User: A helical tyrosine stands out at this site on an Rrf2 family transcriptional regulator from Pseudomonadota. How does the starting nanobody meet it?

Target: MRLTRYTDYGLRTLIYLGLKPEGLSTVPEIAACYGISEHHLTKIVGALAHLGHIRTLRGRNGGFSLARK

Starting nanobody: QVQLVESGGGLVQAGGSLRLSCAASGRTDIIEAYGWFRQAQGKEREFVATISVGDGRTYYTNSVKGRFTISRDDATNTVYLQMNSLKPEDTAIYYCAAADMDFGPVGYLDFLYDYWGQGTQVTVSS

Structure prediction before any mutation:
């Protein structure tokens, strides 16, 4: 199994969230940090949430953070 | 933009076979994975199979393993679904889908696919 772009960006996202002191992160925030498209990061966040690695909150002040595990 | 056009659907008796085709055109160079999904009347769309463009790795939903085969012809940008030993439960509209990122084993998630065809009806009579 070769390392995919999804795996690389997924790991970067988890690291970013782990280093953030507190609060929720957003797709534009992390995309700007790593210079990746919001389109791709949205898919990555969705996949990570489905797998249970992050939790999401919808709405104007929504975002996501690491799941508690 | 990428356009996907399915063909090969139809009416077939249980135990029979069909081969679906999905012709991809446009900016197909950005596509990293293709998939087949299906939706029976009154039900949610469900994953059938996916294939990675890079390494050709395939994944199938359990109910079609051993009966359906997804494949791709790189020269023609055509994706196929060979459906054997068809059952009435396989009756659905079958959709071809494409994604610009290969998600490997989680490629069963429909929200990962950016481009969709209009679908082709498969009806399996008992």
């Amino acid at each position: 199994m070769r390392l995919t772009r999804y795996t690389d960006y997924g790991l970067r996202t988890l690291i970013y969230l782990g280093l953030k002191p507190e609060g929720l992160s957003t797709v534009p925030e992390i995309a700007a940090c790593y210079g990746i498209s919001e389109h791709h990061l949205t898919k990555i966040v969705g996949a990570l949430a489905h797998l249970g690695h992050i939790r999401t909150l919808r709405g104007r002040n929504g975002g996501f953070s690491l799941a508690r595990k | 933009q990428v356009q996907l056009v399915e063909s090969g659907g139809g009416l077939v008796q249980a135990g029979g076979s069909l081969r679906l085709s999905c012709a991809a055109s446009g900016r197909t160079d950005i596509i990293e994975a293709y998939g087949w999904f299906r939706q029976a009347q009154g039900k949610e769309r469900e994953f059938v199979a996916t294939i990675s463009v890079g390494d050709g790795r395939t994944y199938y939903t359990n109910s079609v393993k051993g009966r359906f085969t997804i494949s791709r012809d790189d020269a023609t940008n055509t994706v196929y679904l060979q459906m054997n030993s068809l059952k009435p439960e396989d009756t659905a509209i079958y959709y071809c889908a494409a994604a610009d990122m290969d998600f490997g084993p989680v490629g069963y998630l429909d929200f990962l696919y950016d481009y969709w065809g209009q679908g082709t009806q498969v009806t399996v009579s008992s």

Advisor: That is target Y6, against which the binder's CDR3 loop lays M101, F103 and V106. Binder E32 forms a salt bridge with target R5, as binder D100 and D114 do with target K43. Numbering is sequential along each chain, not an antibody scheme. All structures and outcomes here are computed, with no experimental support.

User: The first trial is L112F. Binder L112, in CDR3, rests against target K43 and makes a backbone hydrogen bond to it. Is the variant predicted to improve on the start?

Advisor: No, it is a predicted step backward, so the start remains the incumbent. No reliable pose emerges; the ring may fit poorly where the branched leucine sits.

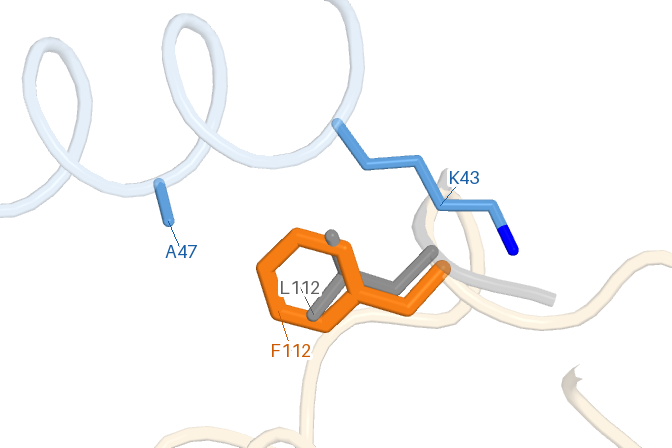
L112F beside target K43 and A47, with the old side chain gray, the new one orange and target residues blue. Each close-up shows one of several predicted models, with close polar atoms joined by dashes; a bond that most other predictions lack is treated as absent in the text.

User: Y59E changes a CDR2 residue without steady contacts, while D114S replaces the aspartate bonded to target H39 and K43. Does the pair improve or worsen predicted binding?

Advisor: It worsens it. Binder S114 only hydrogen-bonds to target K43, and binder D100 also loses its salt bridge there. Lost charge pairing is a plausible cause, though Y59E may contribute.

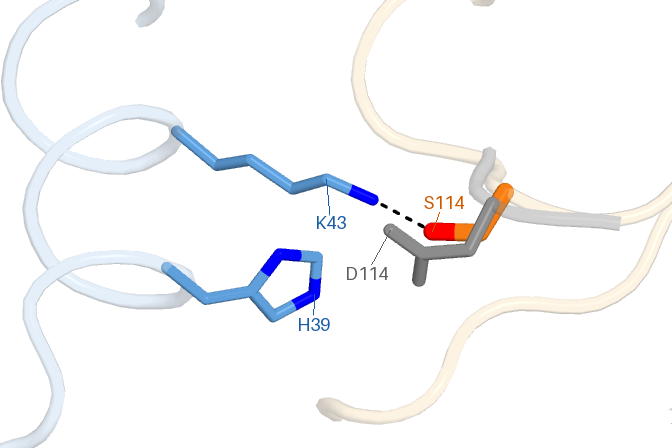
D114S with target H39 and K43.

User: What happens to binding with L112Y, again replacing the leucine against target K43?

Advisor: It is predicted to fall sharply. No dependable pose results, and the likely trouble is again a bulky, rigid ring.

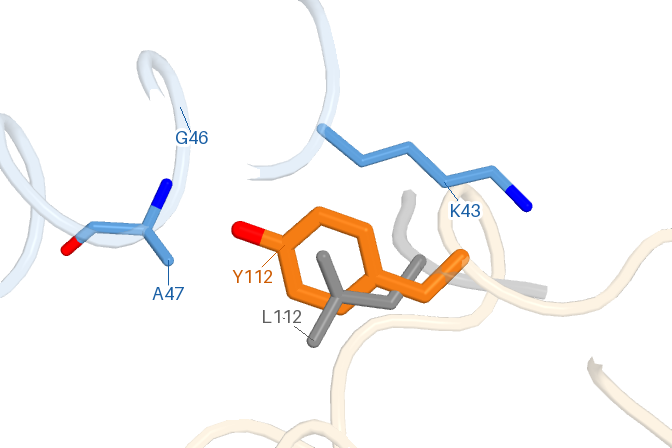
L112Y with target K43, G46 and A47.

User: Binder M101 touches target Y6, Y9, H40 and I44, and binder V106 touches target Y6 and L51. Would you expect M101W with V106D to destabilise the complex?

Advisor: No, it is predicted to be stabilised, and both changes carry forward. Binder W101 keeps methionine's partners, adds target R5 and hydrogen-bonds to target H40. Binder D106 leaves target L51 but gains a hydrogen bond to target Y6. The broad indole probably fills this aromatic patch better, while the carboxylate suits a tyrosine hydroxyl, but their contributions are not separated.

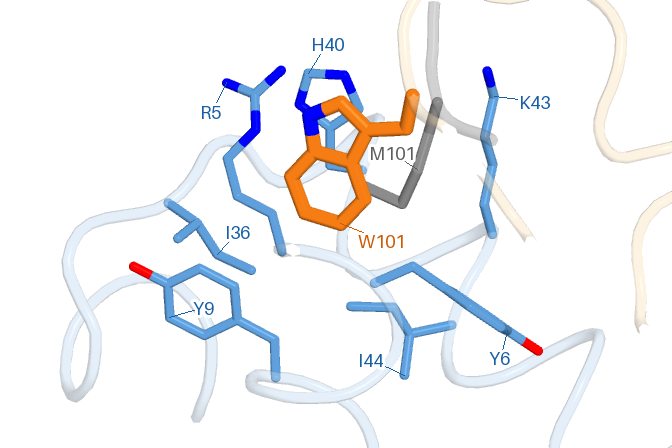
M101W among target R5, Y6, Y9, I36, H40, K43 and I44.

User: In CDR3, Y108 now only grazes target H50 and L51, while binder D114 still holds target H39 and K43. Is Y108D with D114Y predicted to beat the incumbent?

Advisor: No, it is a large predicted step backward, without a trustworthy pose. Losing the salt bridge at 114 is again a suspect, although the new charge at 108 could matter too.

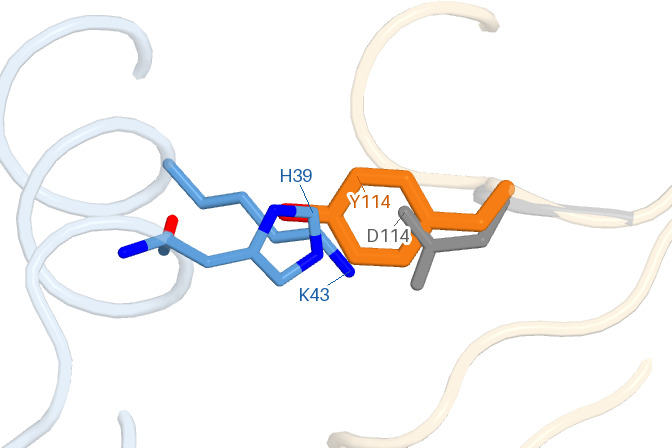
D114Y, laid onto the earlier design's pose, with target H39 and K43.

User: In CDR3, F111 covers target G46 and A47, and its neighbour L112 meets target K43. Does F111Y with L112P improve or worsen binding?

Advisor: It greatly worsens predicted binding, leaving the pose uncertain. Proline constrains the backbone and lacks an amide hydrogen, so it may disrupt the bond to target K43. The added hydroxyl at 111 may also be unwelcome.

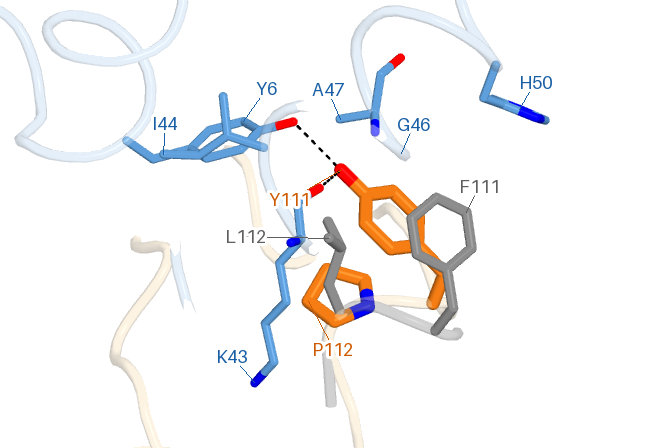
F111Y and L112P with target Y6, K43, I44, G46, A47 and H50.

User: D29S and A33I alter CDR1 residues with no lasting contacts, and W101F replaces the indole bonded to target H40. What happens to binding with all three?

Advisor: It is expected to go down. Binder F101 touches the same residues but cannot make that hydrogen bond. This may explain the decline, unless the CDR1 changes act indirectly.

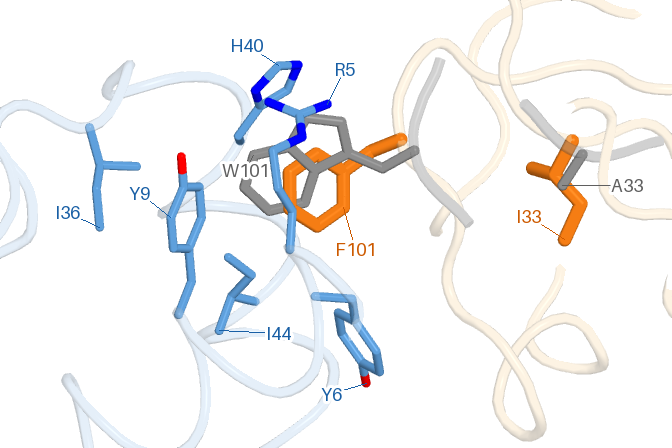
W101F and A33I with target R5, Y6, Y9, I36, H40 and I44.

User: Binder D102, in CDR3, just brushes target T4 and Y6. Would you expect D102W to destabilise the complex?

Advisor: No, predicted stability stays about the same, and the incumbent keeps D102. Tryptophan skims the same two residues, so its extra surface apparently goes unused.

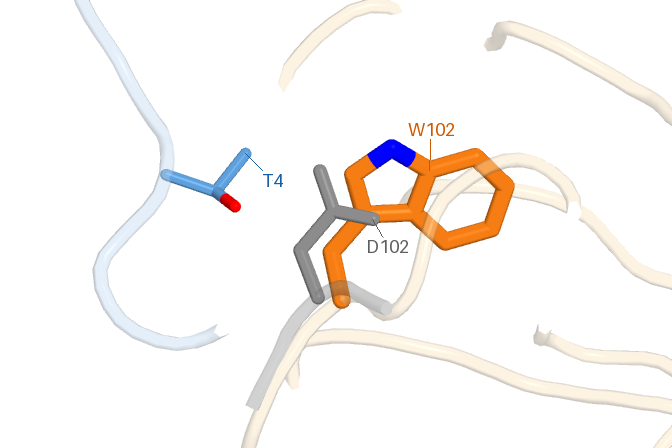
D102W beside target T4.

User: Binder W101 lies against target R5, Y6, Y9, H40 and I44. Is W101E a predicted improvement?

Advisor: No, it is predicted to be far worse, and the binder has no convincing placement. Glutamate probably sacrifices broad packing while putting a charge against largely aromatic and nonpolar surface.

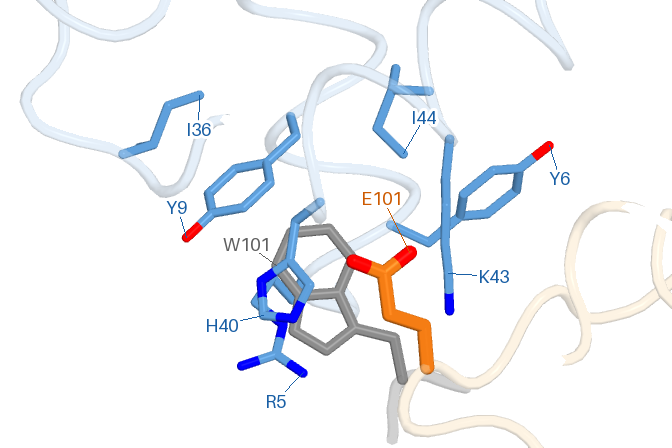
W101E among target R5, Y6, Y9, I36, H40, K43 and I44.

User: In CDR1, E32 pairs with target R5, while binder F103 leans on target Y6 and K43. Does E32N with F103L improve or worsen binding?

Advisor: It worsens predicted binding severely. With no reliable pose, I can only infer that removing a charge, an aromatic face or both is costly.

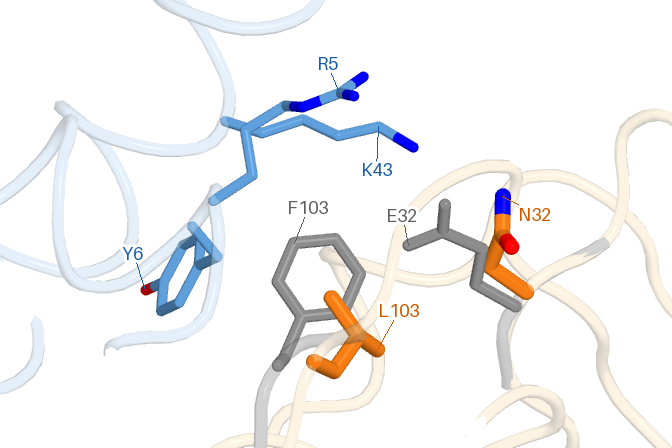
F103L and E32N with target R5, Y6 and K43.

User: What happens to binding with D102Y, at the fringe of target T4 and Y6, plus L112W, at the contact with target K43?

Advisor: It is predicted to drop steeply, with no settled pose. Position 112 is the likelier cause, since smaller rings there already fare badly and 102 tolerates tryptophan.

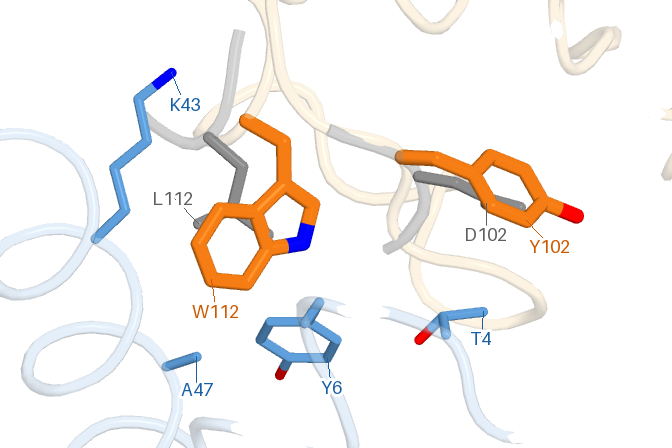
L112W and D102Y with target T4, Y6, K43 and A47.

User: Would you expect F103Y, adding a hydroxyl to the ring against target Y6 and K43, to destabilise the complex?

Advisor: No, the modelled complex is stabilised, and Y103 joins the incumbent. It keeps target Y6 but no longer packs against target K43, which also loses its salt bridge to binder D100. These contacts do not explain the gain.

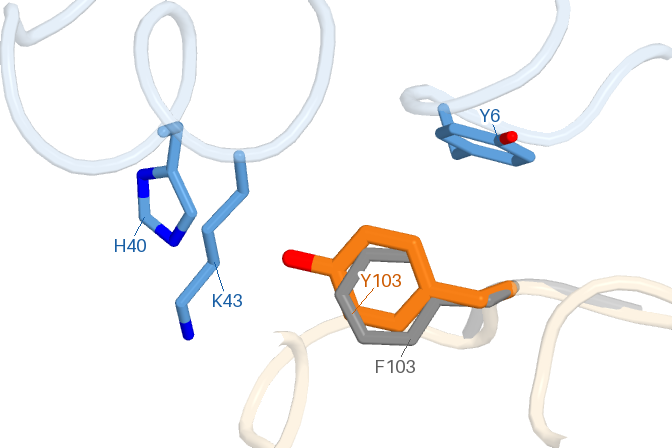
F103Y with target Y6, H40 and K43.

User: Binder W101 and D106 hydrogen-bond to target H40 and Y6, respectively. Is reverting both, W101M with D106V, predicted to improve on the incumbent?

Advisor: No, it is a predicted step backward. Binder V106 regains target L51, but both hydrogen bonds vanish and binder M101 misses target I44. Those losses probably outweigh the recovered packing.

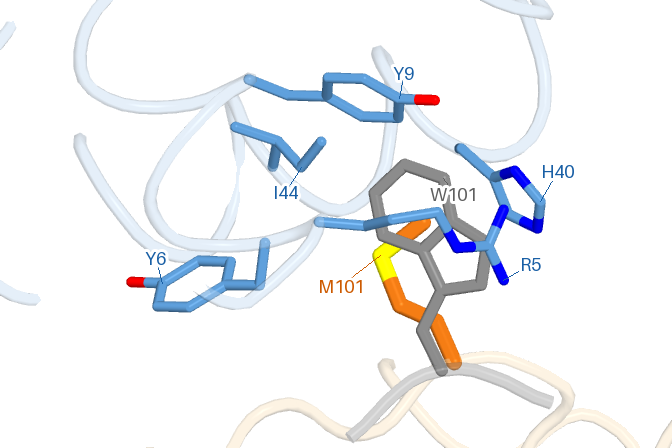
W101M with target R5, Y6, Y9, H40 and I44.

User: W101M and Y103F replace two rings touching target Y6, and D110P changes a CDR3 residue with no stable contact. Does this trial improve or worsen binding?

Advisor: It worsens predicted binding. Binder F103 gains target K43 and I44, and binder D100 recovers its salt bridge, but position 101 loses its hydrogen bond. Undoing earlier changes may be enough to explain this; proline's part is unclear.

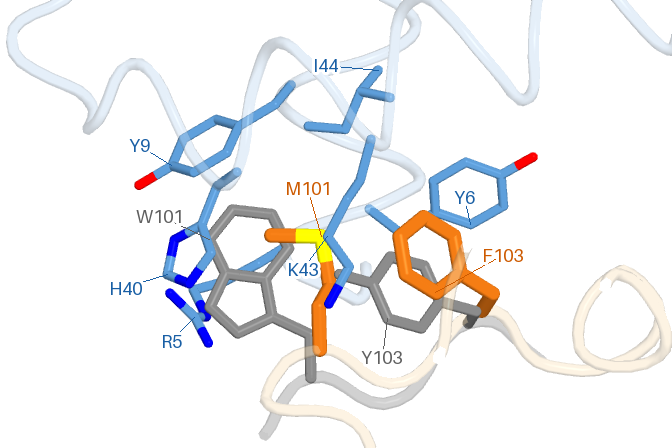
W101M and Y103F with target R5, Y6, Y9, H40, K43 and I44.

User: D55Q and R57W in CDR2 and P105E in CDR3 all replace residues without steady target contacts. What happens to binding?

Advisor: It is predicted to go up, and all three carry forward. Binder W57 lies against target R2, which also gains a hydrogen bond from binder Y59 and a salt bridge from binder D102. Binder Q55 and E105 make no steady contact. Swapping a positive charge for an indole plausibly welcomes the target's arginine, though no change is isolated.

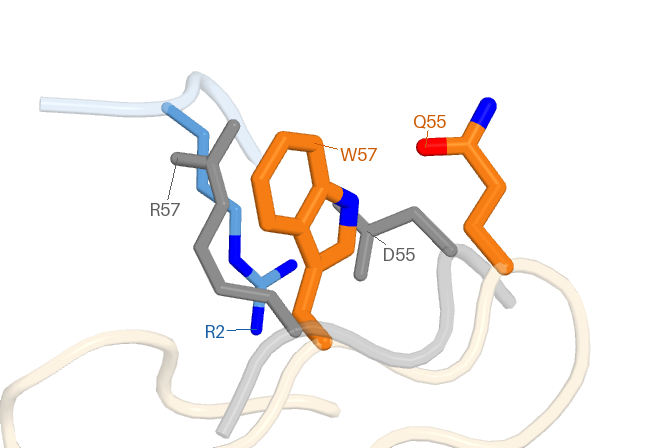
R57W and D55Q with target R2.

User: Binder Y103 rests on target Y6. Would you expect Y103E to destabilise the complex?

Advisor: Yes, it is predicted to be strongly destabilised. Glutamate only grazes target Y6 and K43. Contacts appear elsewhere, including binder D100's salt bridge, but apparently cannot replace the ring.

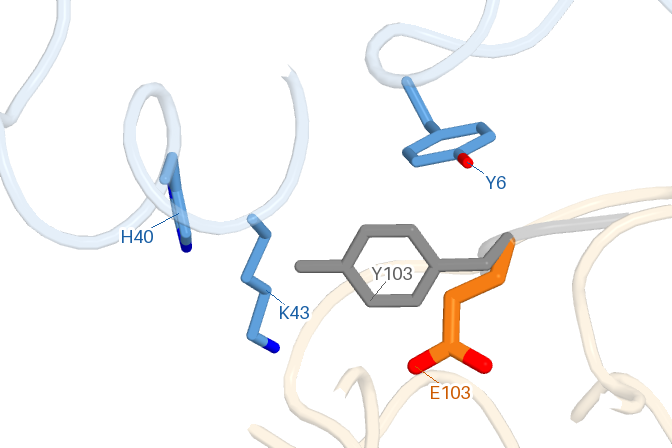
Y103E with target Y6, H40 and K43.

User: Which design is best overall?

Advisor: The incumbent carrying D55Q, R57W, M101W, F103Y, P105E and V106D. It is predicted to be far better than the start, with a confidently modelled interface.

Final design: QVQLVESGGGLVQAGGSLRLSCAASGRTDIIEAYGWFRQAQGKEREFVATISVGQGWTYYTNSVKGRFTISRDDATNTVYLQMNSLKPEDTAIYYCAAADWDYGEDGYLDFLYDYWGQGTQVTVSS

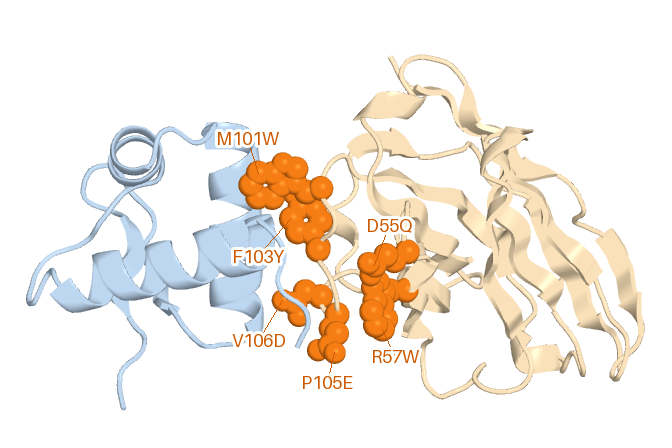
The final complex, with the target pale blue, the binder pale orange and side chains that differ from the start as orange spheres.

User: What does this target want from a binder?

Advisor: The predictions favor aromatic packing with hydrogen bonds around target Y6 and H40: tryptophan at binder 101, tyrosine at 103 and aspartate at 106, the last supported only together with W101. Around that core, they favor acids facing the target's basic residues, with binder E32 at target R5, binder D114 at target K43 and binder D102 at target R2, alongside binder W57 and Y59. Binder L109 and F111 supply nonpolar cover around target A47, and leucine is preferred at 112.

They argue against rings at binder 112 and glutamate at 101 or 103. Proline at 112 and removing the acids at 32 or 114 also look unfavorable, although that evidence comes only from combined changes.